# Reading the interface between a minibinder and AdhR

The target is AdhR, a bacterial aldehyde stress transcriptional regulator: MNIAQVAKQFGLTAATLRYYERVGLIPPVKRKESGIRDYDEEDIKWIEFIKCMRNAGLSIEALIEYTTLFTEGDRTVEARKNILADERQRLIEKRKEIDDTIKRLDTKIDDYDGKLRENEAKLKSRPKTESLHG

We start from this 85-residue minibinder: PSEAEAEADAIEAVNYSLEFFRRANRVLADPSLSGSEKVARIKRIFEFYLPKILVLKERAPEKVGPVFKRFKRSLAKALKEAESQ

Co-folded model of the target and the binder:
């Protein structure tokens, strides 16, 4: 597949795909004799992996580190595992932050309901003929 | 810094950490060096990259912090391997 086809398939730009290769986010892509990038099945799987991990919130720098170490072979397996474990832990912490934010919204919604009831009580205690009640 | 600036700092820190990793592995693979010579050389390489990563960590602690943690782990592993030789 050429770069335009891959960009369309993944909802990315050609500039983004070139950047991915340049910074080491994906391994180097082979070129045809014409000089045009020729993405093979392995390249596609790699791009899918990176897009999935980026969408899940993994940092670009962690993924660059991971990809670079992967290309260096089996001696880096432990280092690669540590990268994934660190990112997993960071996502757990982010999940906790999201949960805490949801709880704060719950409190604010409950407080808004309390303020609404309080305001309704104030309206009922006012005669509408003086304003609306009293 | 902006998110883009912090991201760039983190990428730079990763590159320094990977340079250390590569150089440390070349030292570990050198059969002409004793274990103690390997330890000394790996420490000197680490000390070369340490201040470079620390400057980046100061600027972008959230993004560079995990990179710095792995950089320190890489040293510990390299030293343990050198000492076992």

The site on AdhR is mostly helical and rich in acidic residues, including E61, E65, E72, E78 and D86. Among them lie the nonpolar I60, I64, L69 and I83 and the basic R54 and R90, while a loop contributes R75 and T76. The binder faces this surface with helices 1 and 3.

All structures and binding changes here come from computation, and none has been measured in a lab. We compare each design with the parent sequence, meaning the best one up to that point.

## Polar side chains on helices 3 and 1

Binder R70, on helix 3, lies against target E65, I83 and D86 and forms salt bridges with the acidic ones. Is R70F predicted to improve on the parent sequence?

Prediction: No, it is a large step backward. The variant has no reliable bound arrangement, so we cannot assign contacts to F70. A phenyl ring offers bulk without charge, and would probably leave the target's carboxylates partly covered with no partner.

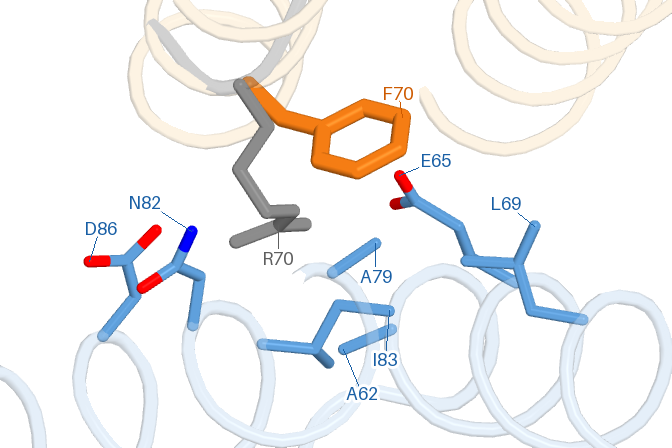
R70F laid onto the parent's pose near target E65, I83 and D86, with the old side chain gray, the new one orange and target residues blue. Dashes in these pictures mark polar contacts in a single prediction; only those that persist from model to model count as bonds in the text.

On helix 1, binder R22 makes a salt bridge with target E72. Up, down or flat: where does predicted binding go after R22S?

Prediction: Flat, and we keep the parent sequence. Serine makes no lasting contact with AdhR, yet little changes. This bridge may be worth little, as is common when water can readily solvate both partners.

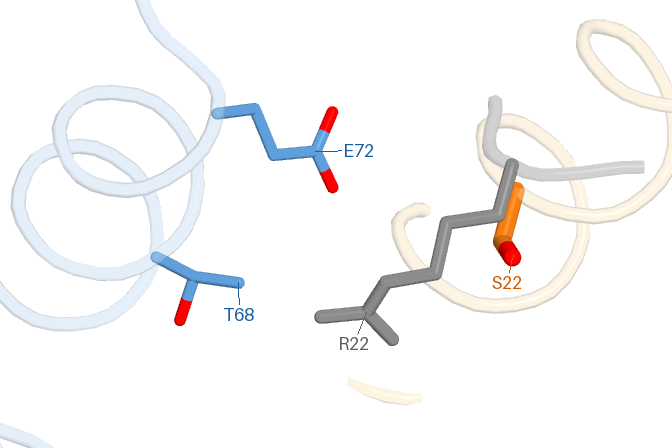
R22S beside target T68 and E72.

Return to binder R70 and its contacts with target E65, I83 and D86. Is R70N, which puts a small polar amide there, bad news for modelled binding?

Prediction: Yes, very bad news. Again the binder cannot be placed with confidence. Since both an aromatic ring and a neutral amide fail, the position seems to need arginine's positive charge, its reach, or both.

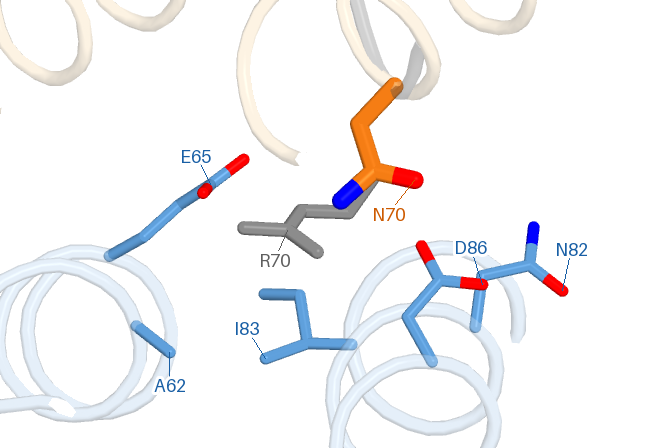
R70N laid onto the parent's pose, with target E65, N82, I83 and D86.

Binder N25, on helix 1, only grazes R75 in the target's loop. Would we expect N25S to bind any differently from the parent sequence?

Prediction: No, essentially no differently, so N25 stays. The shorter serine has no consistent contact with the target. Asparagine was apparently contributing too little here for its loss to matter.

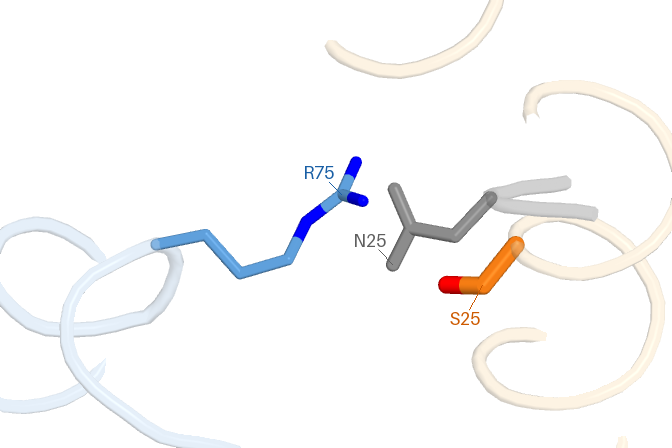
N25S near target R75.

## Around target E61

Binder V14, on helix 1, rests against target E61 and E65. Does V14S improve complementarity at the modelled interface?

Prediction: No, binding worsens sharply, and no dependable complex emerges. A hydroxyl might look like a natural neighbor for glutamates, but each glutamate also has a nonpolar stem. Valine probably packs against those stems, where a polar serine would pay to shed its water.

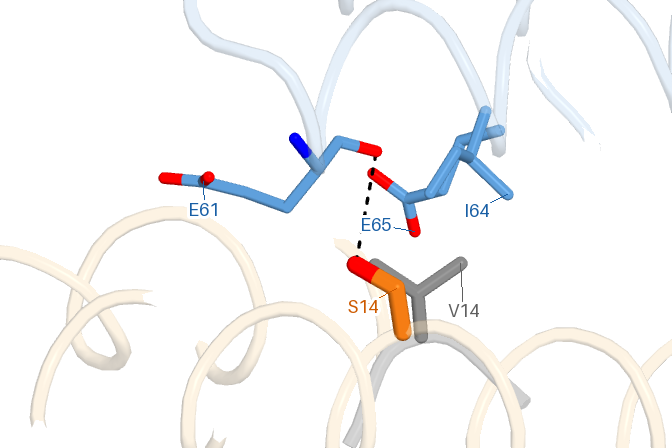
V14S with target E61, I64 and E65.

Binder E7, early in helix 1, touches target I60 and sits close to the like charge of target E61. Is computed binding up, down or flat after E7L?

Prediction: Down. Leucine still touches target I60, but the salt bridge from binder K63 to target E61 disappears. Removing an apparent repulsion need not help: this glutamate may help to organize the charged side chains around it.

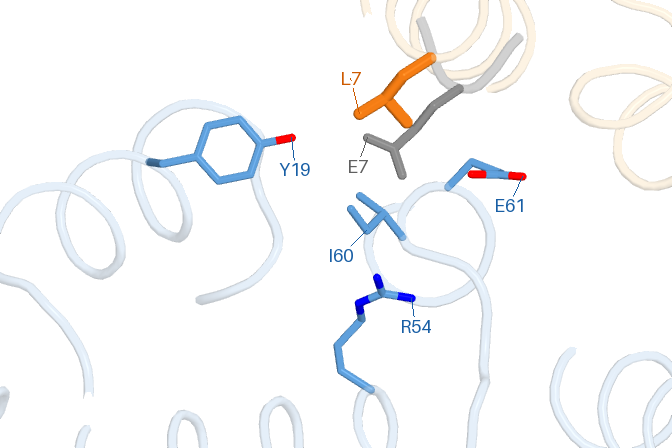
E7L among target Y19, R54, I60 and E61.

Binder P66, in helix 3, has no persistent contact with AdhR. Is P66R bad news for predicted binding?

Prediction: No, it is good news, and P66R joins the parent sequence. The arginine forms a salt bridge with target E61 and lies against target R90, despite their shared charge. The gain may come from these contacts, from relieving the helix of a proline, or from both.

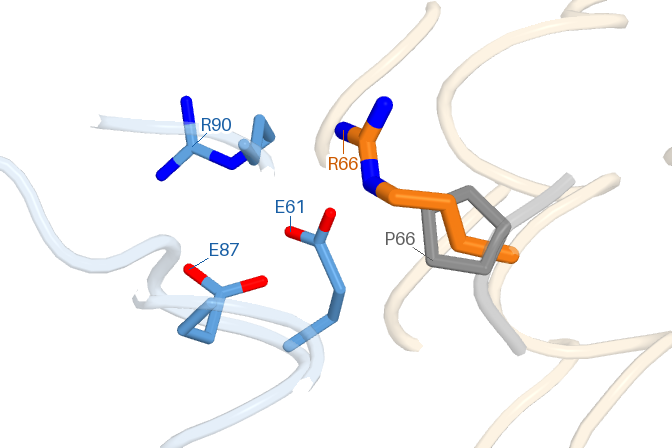
P66R with target E61, E87 and R90.

## Along the face of helix 1

In the new parent sequence, binder F21 packs against target L69, E72 and T76. Would F21P change how the binder is expected to hold the target?

Prediction: Yes, it binds far more weakly. Proline keeps none of those contacts, and binder I11 also loses touch with target I60. Beyond removing a broad ring, proline lacks the backbone NH needed for helical hydrogen bonding, so a disturbed helix could explain the distant loss.

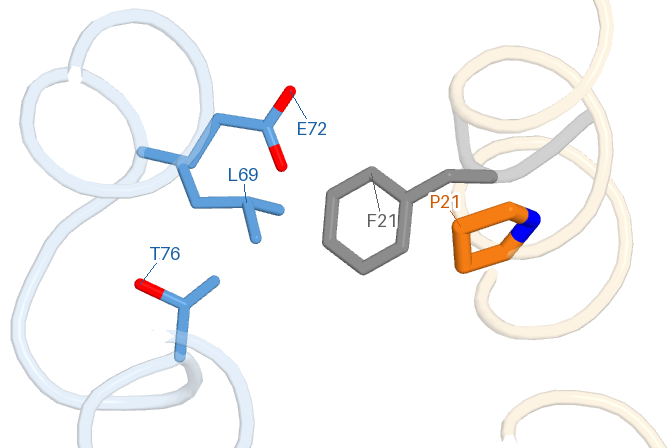
F21P facing target L69, E72 and T76.

One turn away, binder L18 nestles against target E65, T68 and L69. Does L18Q make the modelled surfaces fit better?

Prediction: No, binding becomes much worse. Glutamine retains only target T68, and the bridge between binder R22 and target E72 is lost. New contacts from binder V14 to target I64 and binder V67 to target E61 do not compensate. Glutamine is close to leucine in size, so its polarity and shape are the likely problems.

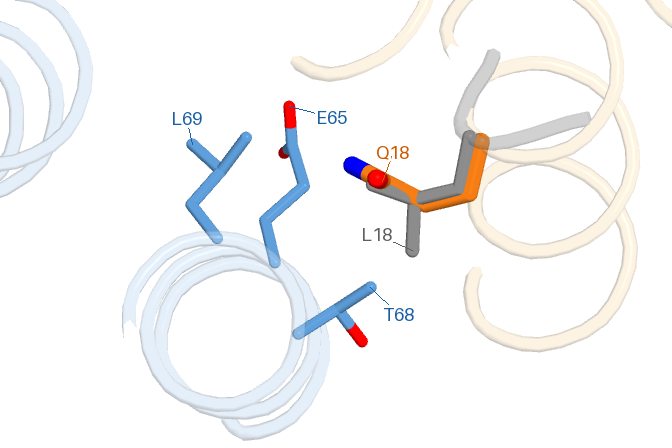
L18Q with target E65, T68 and L69.

Binder E7 now forms a salt bridge with target R54 as well as touching target I60. Is E7Y predicted to be an improvement on the parent sequence?

Prediction: No, it is a long step backward. With no trustworthy placement of the binder, we have no new contacts to inspect. Tyrosine gives up the negative charge, and its large ring may also be hard to accommodate.

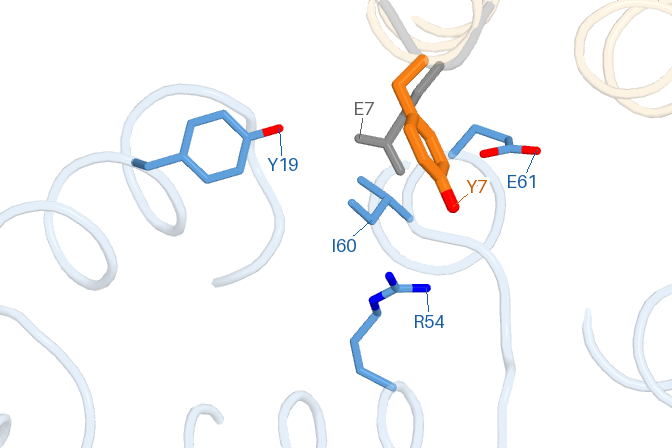
E7Y near target Y19, R54, I60 and E61.

E7G removes the side chain with which binder E7 meets target R54 and I60. Up, down or flat for predicted binding?

Prediction: Down. Glycine makes no stable target contact, and binder K63 loses its bridge to target E61, just as with leucine. Excess bulk cannot explain this loss. All three replacements remove the carboxylate, which suggests that it matters, and glycine may loosen the helix too.

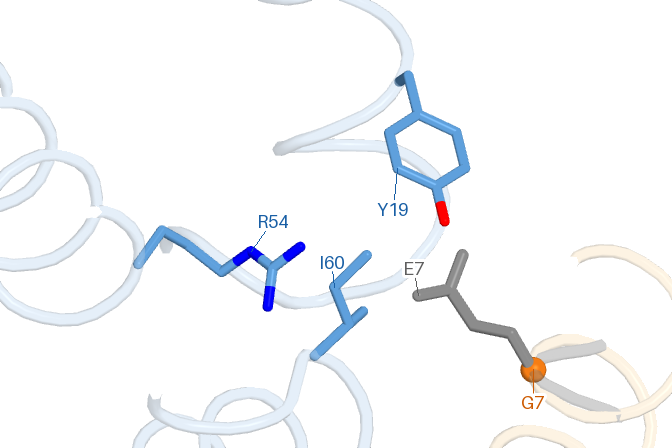
E7G with target Y19, R54 and I60.

At the other end of this face, binder N25 now makes a hydrogen bond to target R75. Is N25V bad news for computed binding?

Prediction: No, it is good news, and the parent sequence becomes P66R+N25V. Valine packs against target R75, and binder I11 gains contact with target E61, although binder E7 loses its bridge to target R54. Serine made no real difference in the earlier background, so the likely benefit is added nonpolar surface against the arginine's long side chain.

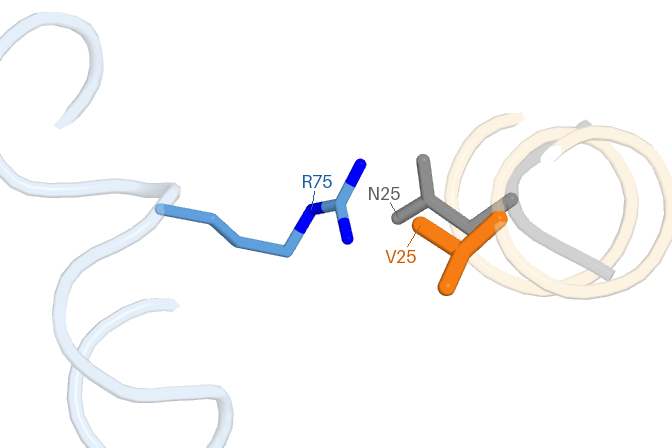
N25V beside target R75.

## The patch from target I60 to E65 and its rim

Binder I11, on helix 1, fits against target I60, E61 and I64. Would we expect I11F to bind any differently from the parent sequence?

Prediction: Yes, much more weakly, and the bound arrangement becomes uncertain. Both side chains are hydrophobic, which points to size or shape. A rigid ring may not fit the space that isoleucine occupies.

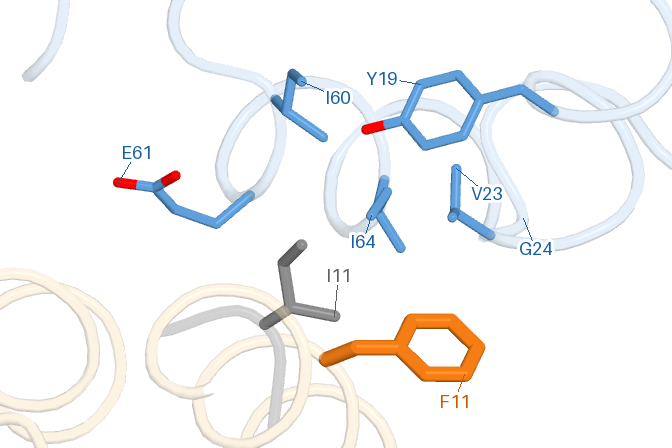
I11F among target Y19, V23, I60, E61 and I64.

From helix 3, binder K63 makes a salt bridge with target E61. Does K63R improve complementarity at the predicted interface?

Prediction: Yes, binding improves, and we carry K63R forward. Arginine keeps the same bridge, while binder I11 loses its contact with target E61, so the contacts alone do not explain the gain. Perhaps the flat guanidinium group meets the carboxylate with better hydrogen-bond geometry.

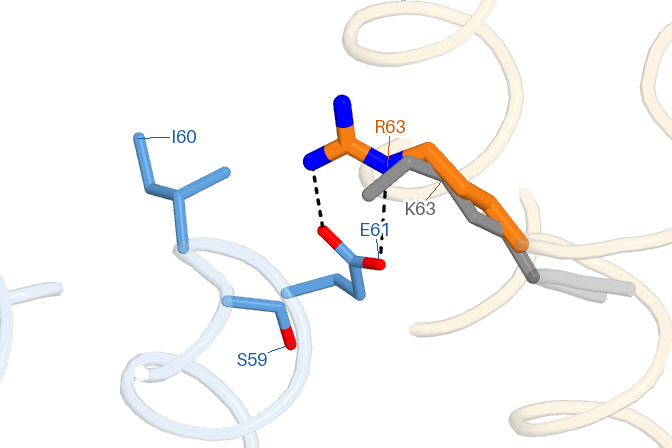
K63R with target S59, I60 and E61.

With R63 in the binder, its I11 touches target I60 and I64. In this background, is I11F predicted to improve on the parent sequence?

Prediction: No, it is again a large step backward. This time we can see the ring contacting target V23, I60, E61 and I64. Binder R22 gains a bridge to target E72, but binder E7 leaves target I60 and binder F21 leaves target E72. The larger residue seems to shift how the whole helix sits, so touching more of the target locally can still mean a poorer fit.

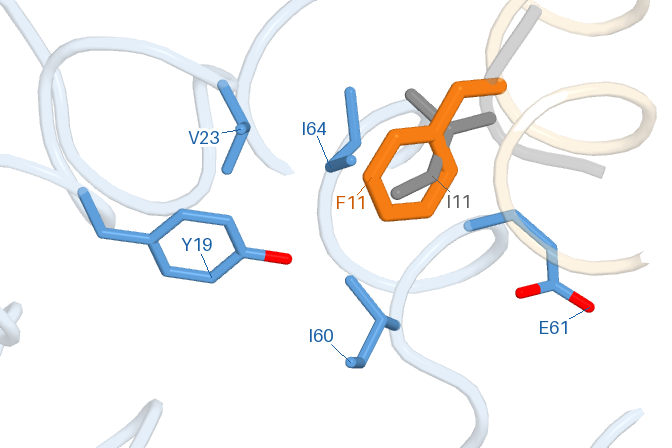
I11F in the K63R background, with target Y19, V23, I60, E61 and I64.

Binder R66, on helix 3, still lies against the like-charged target R90, though it no longer bridges to target E61. Does R66K send modelled binding up or down, or leave it flat?

Prediction: Down. Lysine only brushes target R90. Because the charge is unchanged and neither residue is proline, arginine itself seems to contribute. Guanidinium groups can stack despite their like charges, which may be what lysine cannot reproduce.

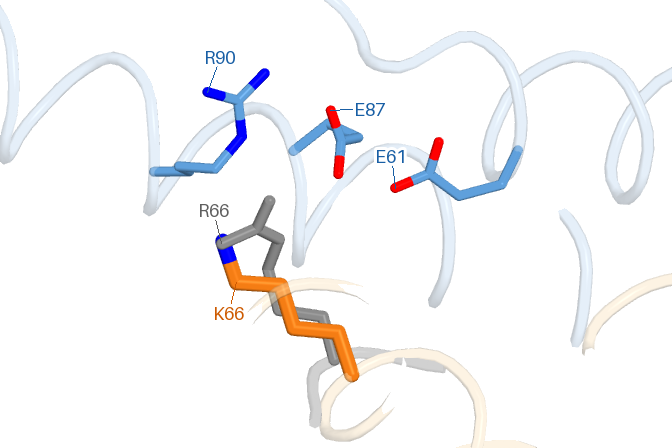
R66K near target E61, E87 and R90.

Back on helix 1, binder V14 still rests on target E61 and E65. Is V14A bad news for expected binding?

Prediction: No, it is neither good nor bad, and V14 stays. Alanine touches the same glutamates. Meanwhile binder L18 reaches target I64, binder V67 reaches target E61, and binder K69 bridges to target D86, perhaps offsetting the smaller side chain. Set beside V14S, though the backgrounds differ, this suggests that nonpolar character matters more than size here.

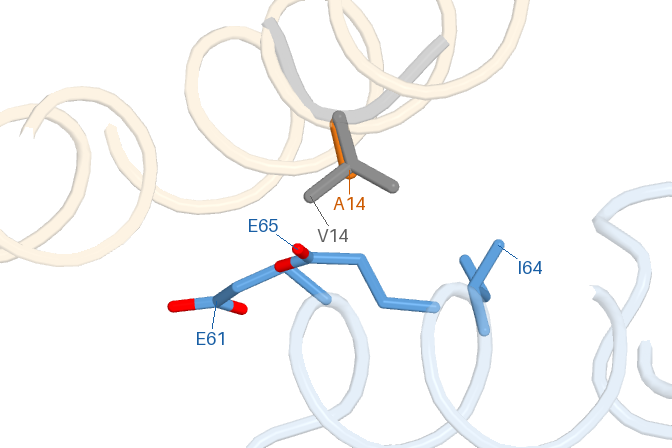
V14A with target E61, I64 and E65.

## The whole interface

The best design, P66R+N25V+K63R, has a confidently modelled interface and is predicted to bind far better than the start: PSEAEAEADAIEAVNYSLEFFRRAVRVLADPSLSGSEKVARIKRIFEFYLPKILVLKERAPERVGRVFKRFKRSLAKALKEAESQ

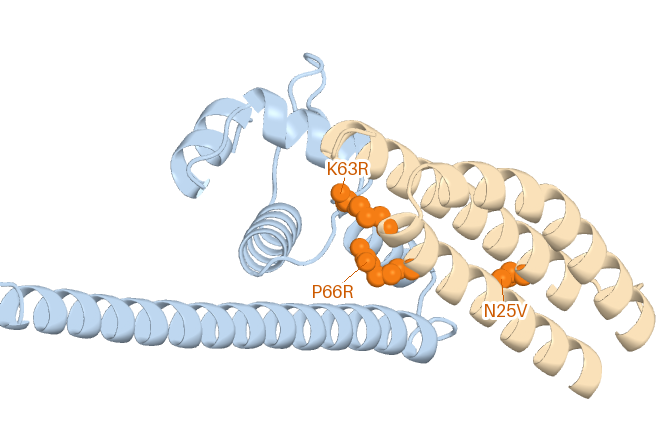
The final complex, with AdhR pale blue, the binder pale orange and the side chains changed by P66R+N25V+K63R as orange spheres.

So what does AdhR want from a binder? On helix 1, the predictions favor a nonpolar stripe of well-matched side chains: I11 against target I60 and I64, valine or alanine at 14 against target E61 and E65, L18 against target E65, T68 and L69, F21 against target L69, E72 and T76, and V25 against target R75. At binder position 7, glutamate is preferred to every replacement tried.

On helix 3, they favor arginine: at 70 for target E65 and D86, at 63 for target E61, and at 66 alongside target R90. Lysine does less well at both 63 and 66. Binder R73, K77 and E81 also form salt bridges, to target D86, E78 and R75 respectively, but no edit tests their worth, while the bridge from binder R22 appears dispensable.

The predictions advise against polar side chains at binder positions 14 and 18, aromatic bulk at 7 and 11, proline at 21, and neutral replacements at 70.